# Side-chain replacements in a minibinder against a bacterial acylphosphatase

The target, a bacterial acylphosphatase: MQELRAIIHGKVQRVWFRKWTCELAKELGVTGWVRNRPDGHVEALAQGEPMVLKLFAARLHEGPLLARVSRVESTIGELREHFDSFTTWRQKL

The starting design, a helical minibinder of 83 residues: NFSAAIDELIDIVIGNSSIRRKYKSEVSQFYKLLAAVLKNGKVSAETKKKLDRLVKTIFSTSGGMRKRAYKALAAMYAAADAQ

The two are predicted to dock like this:
């Protein structure tokens, strides 16, 4: 069990990216969250097995049909906090 | 091994943004099949046919990438059969 953190660049806000990411997380069985950043990027945190996380990160390069992903920056590391589900992050930091 | 083969397949697709843009639906299907193979550890004859067909379409304009992809698929199939 590891943790992936990703920053998704491109035309990724206002294109249903967060909804699509939640559906992907459910499909792959990963937990965590996804949010819009004030700088126009999307940020995701995913927890799961390493190869599953690699596939999750690969799918982020695709995104929903309306998105245009230019770059995905990601790192994998140890869990900082355990999550039971995959949700959109709507609260302030 | 099994994980290395899937990793190579992902890397080939990630390394080519024009293919991802042109064949967005086919790439999505390819990833879904890889996820199923990873979960189950086995590849049915039907799934092998689908994956081979998808590689032909996705890498239709690059013989070098297509050869790499088929080599990685063959390695994945061999690893799955050995399990």
């Amino acid at each position: 069990m590891q943790e992936l953190r990703a920053i998704i660049h491109g035309k990724v806000q206002r294109v249903w990216f967060r909804k699509w990411t939640c559906e992907l997380a459910k499909e792959l069985g990963v937990t965590g969250w996804v949010r819009n950043r004030p700088d126009g990027h999307v940020e995701a945190l995913a927890q799961g097995e390493p190869m599953v996380l690699k596939l999750f990160a690969a799918r982020l390069h695709e995104g929903p049909l309306l998105a245009r992903v230019s770059r995905v920056e990601s790192t994998i590391g140890e869990l900082r906090e355990h999550f039971d589900s995959f949700t959109t992050w709507r609260q302030k930091l | 091994n099994f994980s290395a083969a899937i990793d190579e397949l992902i890397d080939i697709v990630i390394g080519n943004s024009s293919i991802r843009r042109k064949y967005k639906s086919e790439v999505s299907q390819f990833y879904k099949l890889l996820a199923a193979v990873l979960k189950n550890g086995k590849v049915s004859a039907e799934t092998k046919k689908k994956l081979d067909r998808l590689v032909k379409t996705i890498f239709s304009t690059s013989g070098g990438m297509r050869k790499r992809a088929y080599k990685a698929l063959a390695a994945m199939y061999a690893a799955a059969d050995a399990q």

The site is a mostly helical face of the target. Met51, Val52, Leu55 and Ala58 form a nonpolar strip, bordered by Lys54, Arg59, His61 and Glu62. The binder lays its first and third helices along it and reaches Glu62 from its second.

All structures and effects on binding described here are computed predictions, not measurements. Each candidate is made from the running best, initially the starting design, and compared with it.

## Threonine in place of Val27

With threonine in place of Val27, in the binder's third helix, the modelled interface deteriorates sharply. Valine packs against the target's Glu62, whereas this candidate has no reliable pose. Threonine keeps the shape but trades a methyl for a hydroxyl, which alone hardly explains so large an effect.

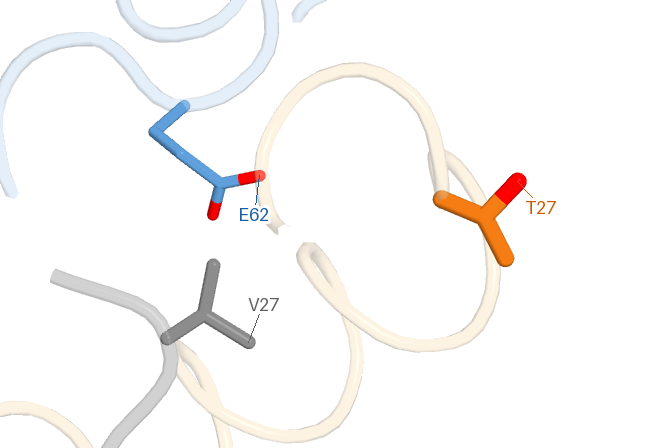
Threonine (orange) in place of Val27 (gray) beside the target's Glu62 (blue), with the candidate laid onto the earlier pose. Here and below, any dashes link polar atoms that lie close in one sampled model; the text follows the consensus of the predictions, so the two can differ.

## Glutamate in place of Ser28, methionine in place of Tyr31

Glutamate in place of Ser28 and methionine in place of Tyr31, both in the third helix, make the modelled interface deteriorate greatly. Glutamate forms a salt bridge with the target's Arg59, which serine only grazes. But tyrosine spans the target's Leu55, Ala58, Arg59 and Glu62, and methionine keeps only Arg59. The binder's Arg21 also nears the target's like-charged Arg68. Losing the ring is a plausible cause, though the replacements are not separated.

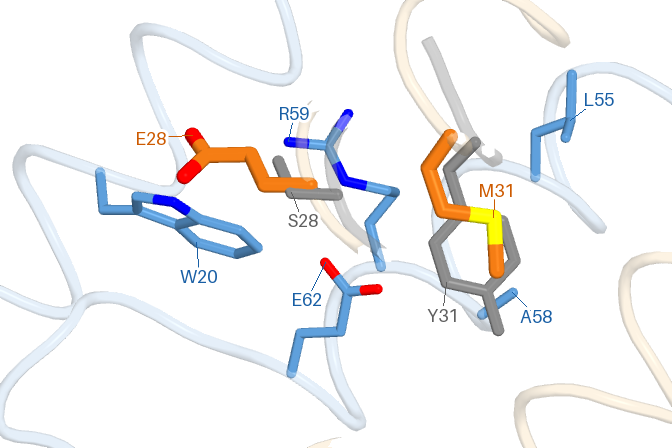
Glutamate and methionine in place of Ser28 and Tyr31, with the target's Leu55, Ala58, Arg59 and Glu62.

## Valine in place of Ile14

The modelled interface improves with valine in place of Ile14, in the first helix. Valine, one carbon smaller, keeps both contacts, with the target's Ala58 and His61, and the binder's Arg20 now packs on His61 too. Trimming the side chain may let the neighbouring helix settle closer. This candidate becomes the running best.

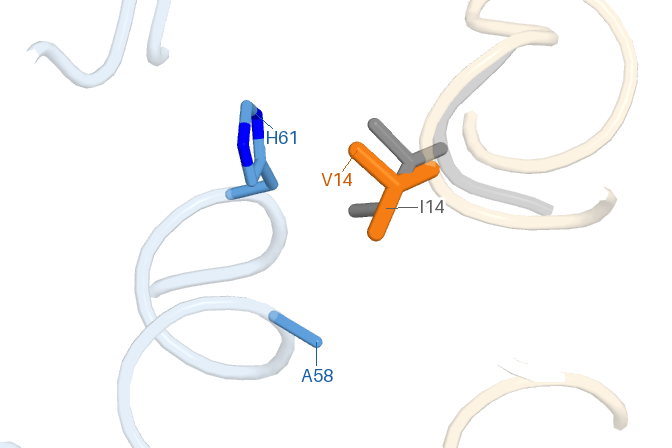
Valine in place of Ile14, with the target's Ala58 and His61.

## Valine in place of Ala35

Valine in place of Ala35, in the third helix, brings a large deterioration of the modelled interface. It packs on the target's Leu28 and Leu55, which alanine only brushes, while the binder's Asp7 loses contact with the target's Met51. Valine branches right beside the backbone, which may be awkward in this helix despite the added contact.

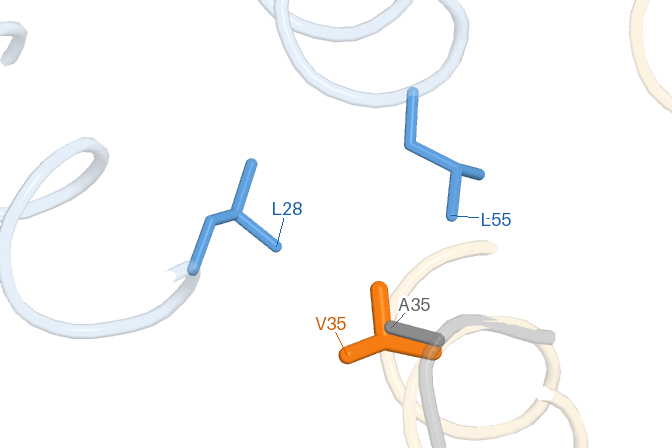
Valine in place of Ala35, with the target's Leu28 and Leu55.

## Histidine in place of Val27

When histidine stands in place of Val27, the modelled interface deteriorates badly. Valine's packing on the target's Glu62 gives way to no lasting contact, and the binder's Lys24 loses its hydrogen bond to that residue's backbone. The ring is probably a poor fit where a compact side chain sat.

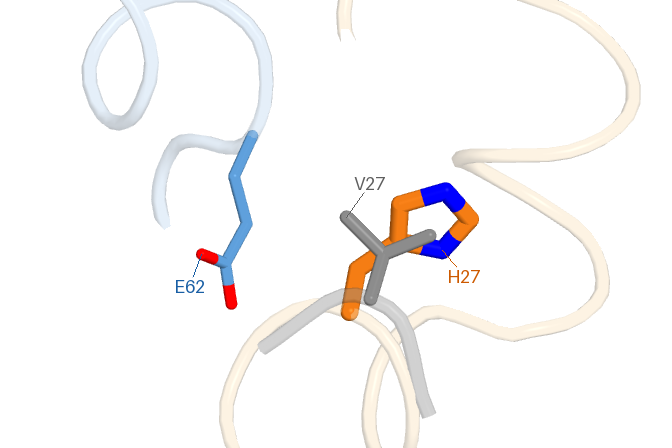
Histidine in place of Val27, with the target's Glu62.

## Leucine in place of Arg20

Leucine in place of Arg20, in the second helix, causes the modelled interface to deteriorate. Arginine lies against the target's His61, while leucine scarcely reaches it. A shorter, uncharged side chain seems ill suited to this polar edge.

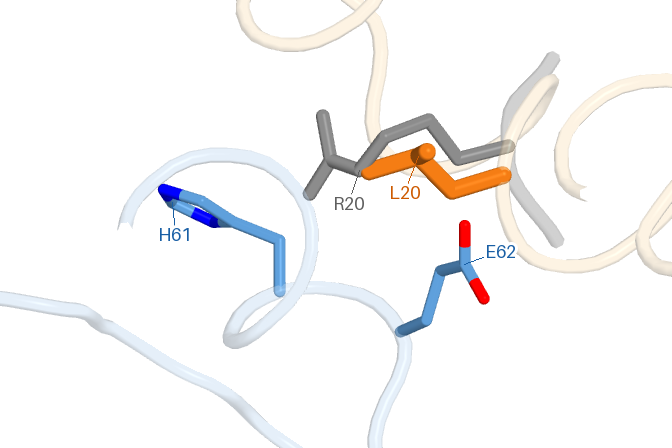
Leucine in place of Arg20, with the target's His61 and Glu62.

## Methionine in place of Arg20

The modelled interface also deteriorates with methionine in place of Arg20. Methionine keeps the packing on the target's His61 and adds Glu62. Elsewhere, the binder's Lys32 meets the target's Glu27, and the binder's Asp7 leaves the target's Met51. Reach alone appears insufficient without arginine's guanidinium group.

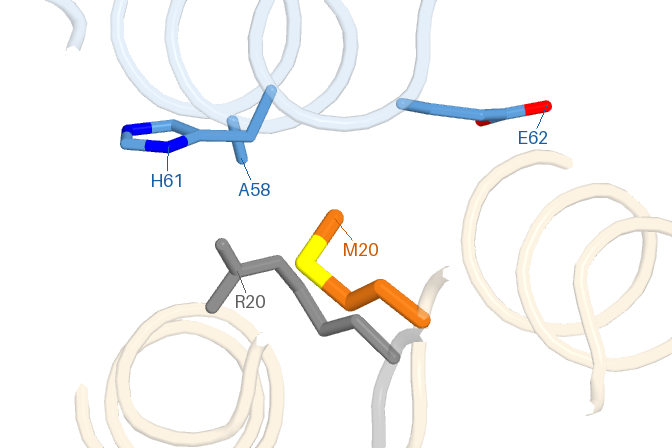
Methionine in place of Arg20, with the target's Ala58, His61 and Glu62.

## Lysine in place of Arg20

With lysine in place of Arg20, the modelled interface deteriorates steeply. The positive charge remains, but packing on the target's His61 dwindles to a glancing touch. Arginine's length and flat tip may matter as well as its charge, though the contacts do not explain why lysine fares worse than leucine.

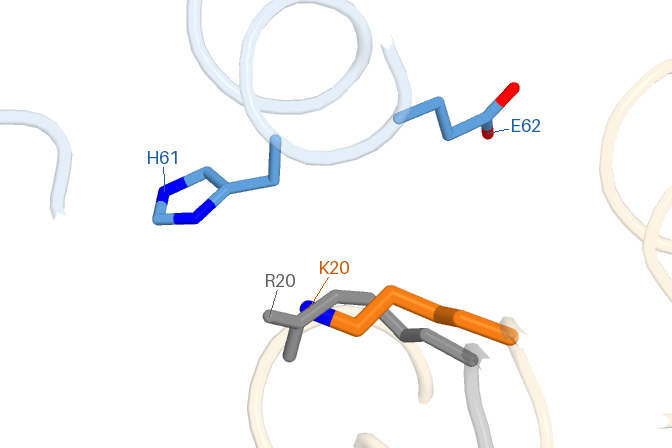
Lysine in place of Arg20, with the target's His61 and Glu62.

## Phenylalanine in place of Tyr77

Phenylalanine in place of Tyr77, in the fifth helix, leaves the modelled interface essentially unchanged. Neither ring makes a lasting contact with the target, so the hydroxyl has little to offer there. The running best keeps tyrosine.

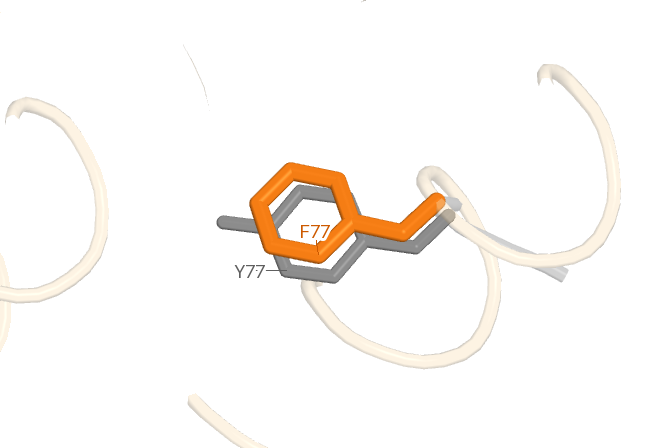
Phenylalanine in place of Tyr77, with no target residue near enough to draw.

## Asparagine in place of Tyr31

A large deterioration of the modelled interface follows from asparagine in place of Tyr31. Like methionine, it holds the target's Arg59 but gives up Leu55, Ala58 and Glu62, and the binder's Arg21 again approaches the target's Arg68. Here the replacement stands alone, strengthening the inference that this position needs a broad ring to cover the nonpolar strip.

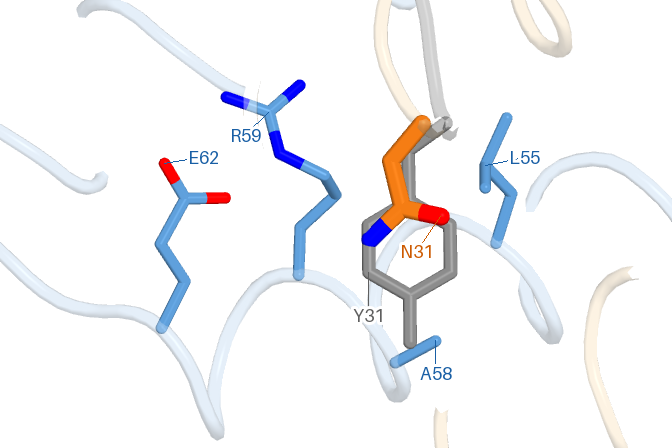
Asparagine in place of Tyr31, with the target's Leu55, Ala58, Arg59 and Glu62.

## Tyrosine in place of Ile10

Put tyrosine in place of Ile10, in the first helix, and the modelled interface deteriorates severely. Isoleucine packs on the target's Lys54 and Leu55; with tyrosine, no dependable pose emerges. There is probably too little room between the helices for the ring.

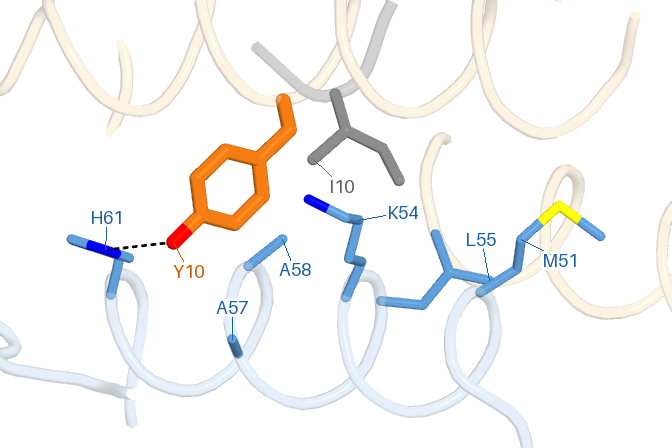
Tyrosine in place of Ile10, with target residues including Lys54, Leu55 and Ala58.

## Aspartate in place of Lys24, glycine in place of Leu34

The modelled interface deteriorates drastically with aspartate in place of Lys24 and glycine in place of Leu34, both in the third helix. Lysine donates a hydrogen bond to the backbone of the target's Glu62, and leucine lightly touches the target's Leu55. The candidate cannot be placed with confidence. Aspartate could repel Glu62 and glycine could loosen the helix, so either may be responsible.

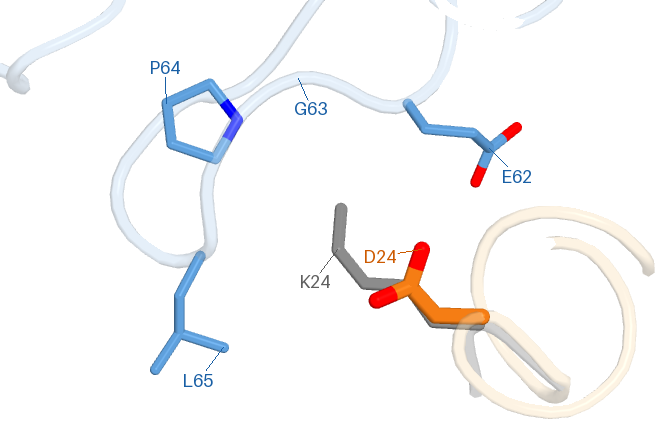
Aspartate in place of Lys24, laid onto the earlier pose, with the target's Glu62, Gly63, Pro64 and Leu65.

## Histidine in place of Ala35

With histidine in place of Ala35, the modelled interface improves, and this becomes the running best. The ring turns alanine's faint contact with the target's Leu28 and Leu55 into real packing. Valine reaches the same pair, so shape is the likely difference: histidine branches farther from the backbone and can offer a flat face to the leucines.

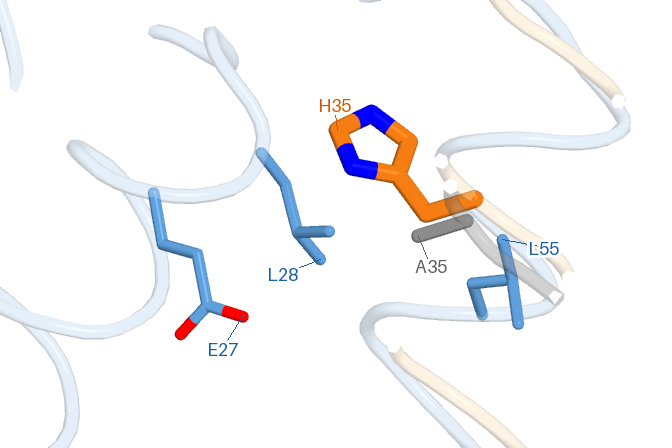
Histidine in place of Ala35, with the target's Glu27, Leu28 and Leu55.

## Phenylalanine in place of Arg20

Phenylalanine in place of Arg20 makes the modelled interface deteriorate. Arginine's contact with the target's His61 disappears, and the ring finds no steady partner. The binder's Lys24 gains a hydrogen bond to the backbone of the target's Pro64, and its Val27 packs on the target's Glu62, apparently without compensating. Flatness alone seems no substitute for arginine.

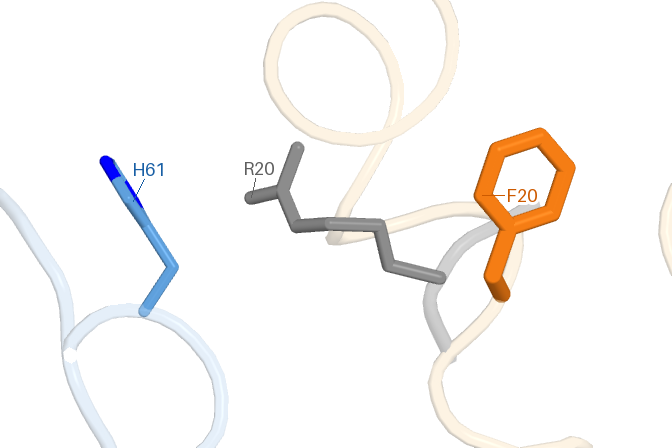
Phenylalanine in place of Arg20, with the target's His61.

## Isoleucine in place of Asp7, tyrosine in place of Asp11

Given isoleucine in place of Asp7 and tyrosine in place of Asp11, both in the first helix, the modelled interface deteriorates markedly. Both salt bridges to the target's Lys54 vanish. Isoleucine packs on the target's Lys54 and Leu55 rather than Met51 and Lys54, and tyrosine on Ala58. The pose shifts, carrying the binder's Ile10 from the target's Lys54 and Leu55 to Arg59. A polar hold on Lys54 may keep the helix in register, although tyrosine's bulk could also displace it.

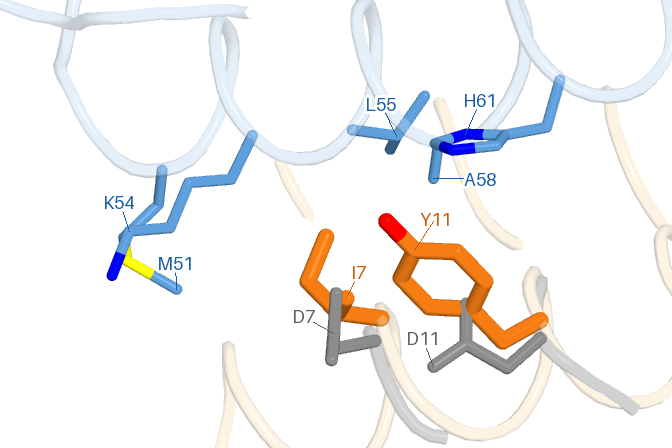
Isoleucine and tyrosine in place of Asp7 and Asp11, with the old binder laid onto the new pose beside the target's Met51, Lys54, Leu55 and Ala58.

## Asparagine in place of Arg20

The modelled interface deteriorates when asparagine is used in place of Arg20. It is presumably too short to reach the target's His61 as arginine does, and makes no stable contact. The binder's Ser28 gains a hydrogen bond to the target's Glu62, and its Lys32 packs on the target's Arg59, but neither makes up the loss.

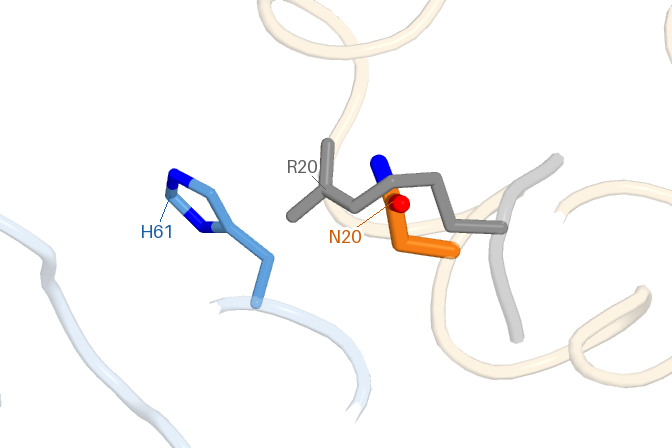
Asparagine in place of Arg20, with the target's His61.

## Serine in place of Asp7, arginine in place of Ser17

Serine in place of Asp7 and arginine in place of Ser17 together improve the modelled interface. Serine retains aspartate's packing on the target's Met51 and Lys54, with a hydrogen bond to Lys54 instead of the salt bridge. In the second helix, arginine just reaches the target's Ser70, where serine had no steady contact. Neither can be credited alone, but Lys54 apparently does not need two acidic partners. Both pass into the running best.

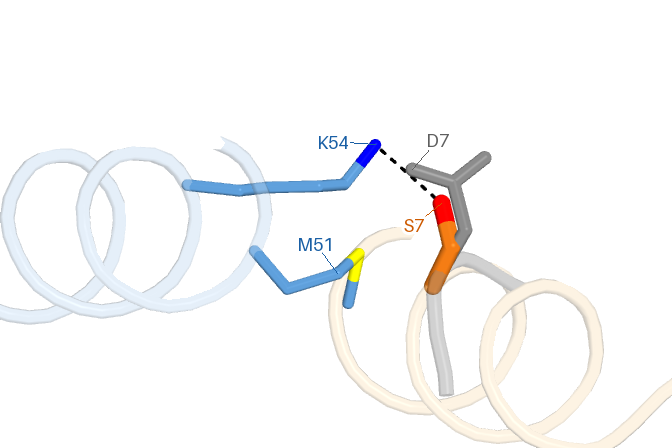
Serine in place of Asp7, with the target's Met51 and Lys54.

## Threonine in place of both Val27 and Ser28

With threonine in place of both Val27 and Ser28, the modelled interface holds about level, and the running best stands. Packing on the target's Glu62 thins at position 27, while position 28 still only skims the target's Arg59. Threonine at 27 was very costly in the starting design, so its effect seems to depend on context, whether the neighbouring threonine or the replacements adopted since.

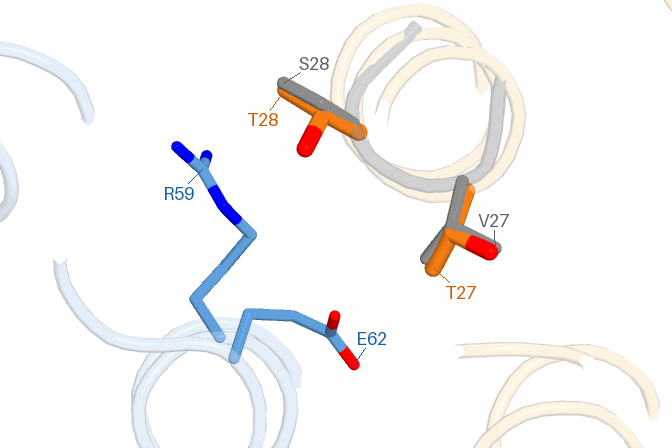
Threonine in place of Val27 and Ser28, with the target's Arg59 and Glu62.

## Arginine in place of Lys32, aspartate in place of Thr61

Arginine in place of Lys32 and aspartate in place of Thr61 make little difference to the modelled interface, and neither is kept. In the third helix, lysine only brushes the target's Glu27 and Arg59; arginine forms a salt bridge with the first but sits near the like charge of the second, effects that may cancel. The binder's position 61, in a loop, has no steady target contact either way.

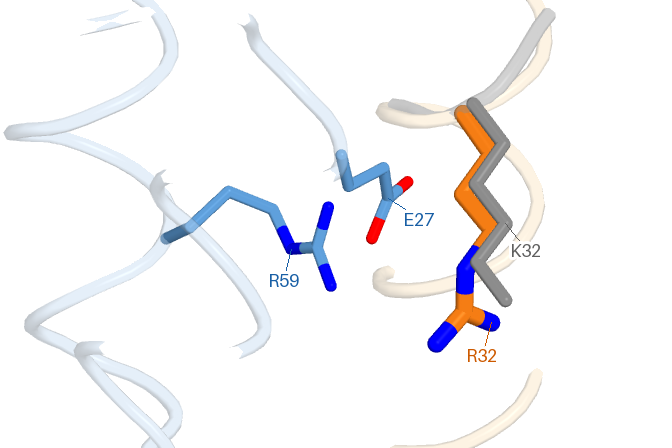
Arginine in place of Lys32, with the target's Glu27 and Arg59.

## The resulting design

The best design overall: NFSAAISELIDIVVGNRSIRRKYKSEVSQFYKLLHAVLKNGKVSAETKKKLDRLVKTIFSTSGGMRKRAYKALAAMYAAADAQ

It carries serine in place of Asp7, valine in place of Ile14, arginine in place of Ser17 and histidine in place of Ala35. Its modelled interface is confidently predicted and greatly improved over the start.

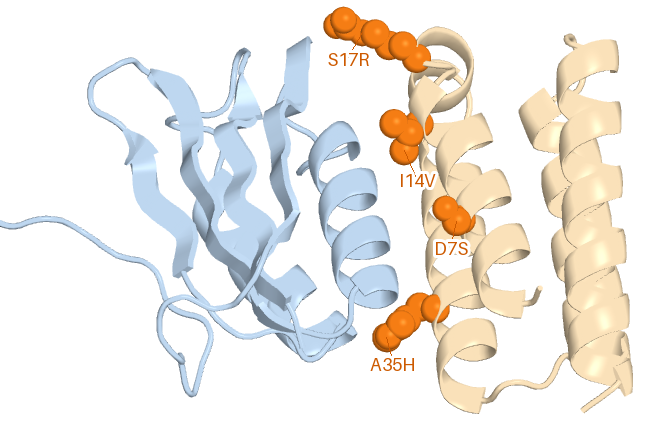
The whole complex, with the target pale blue, the binder pale orange and the side chains that differ from the start as orange spheres.

## What this target wants from a binder

The predictions favor close-fitting cover for the target's nonpolar strip. The binder supplies a broad aromatic ring at 31, aliphatic side chains at 10 and 38, compact valines at 14 and 27, and histidine at 35 against the target's Leu28 and Leu55.

At the edges, they favor polar partners. The binder's Ser7 and Asp11 hold the target's Lys54, while its Arg20 and Lys24 form salt bridges with the target's Glu62 in the final model. Nothing tried at 20 matches arginine, not even lysine.

They disfavor tyrosine at 10, histidine at 27, valine at 35, losing the ring at 31, and replacing both partners of the target's Lys54 with greasy side chains. An added contact or salt bridge is not enough by itself, and seems to help only when the surrounding fit survives.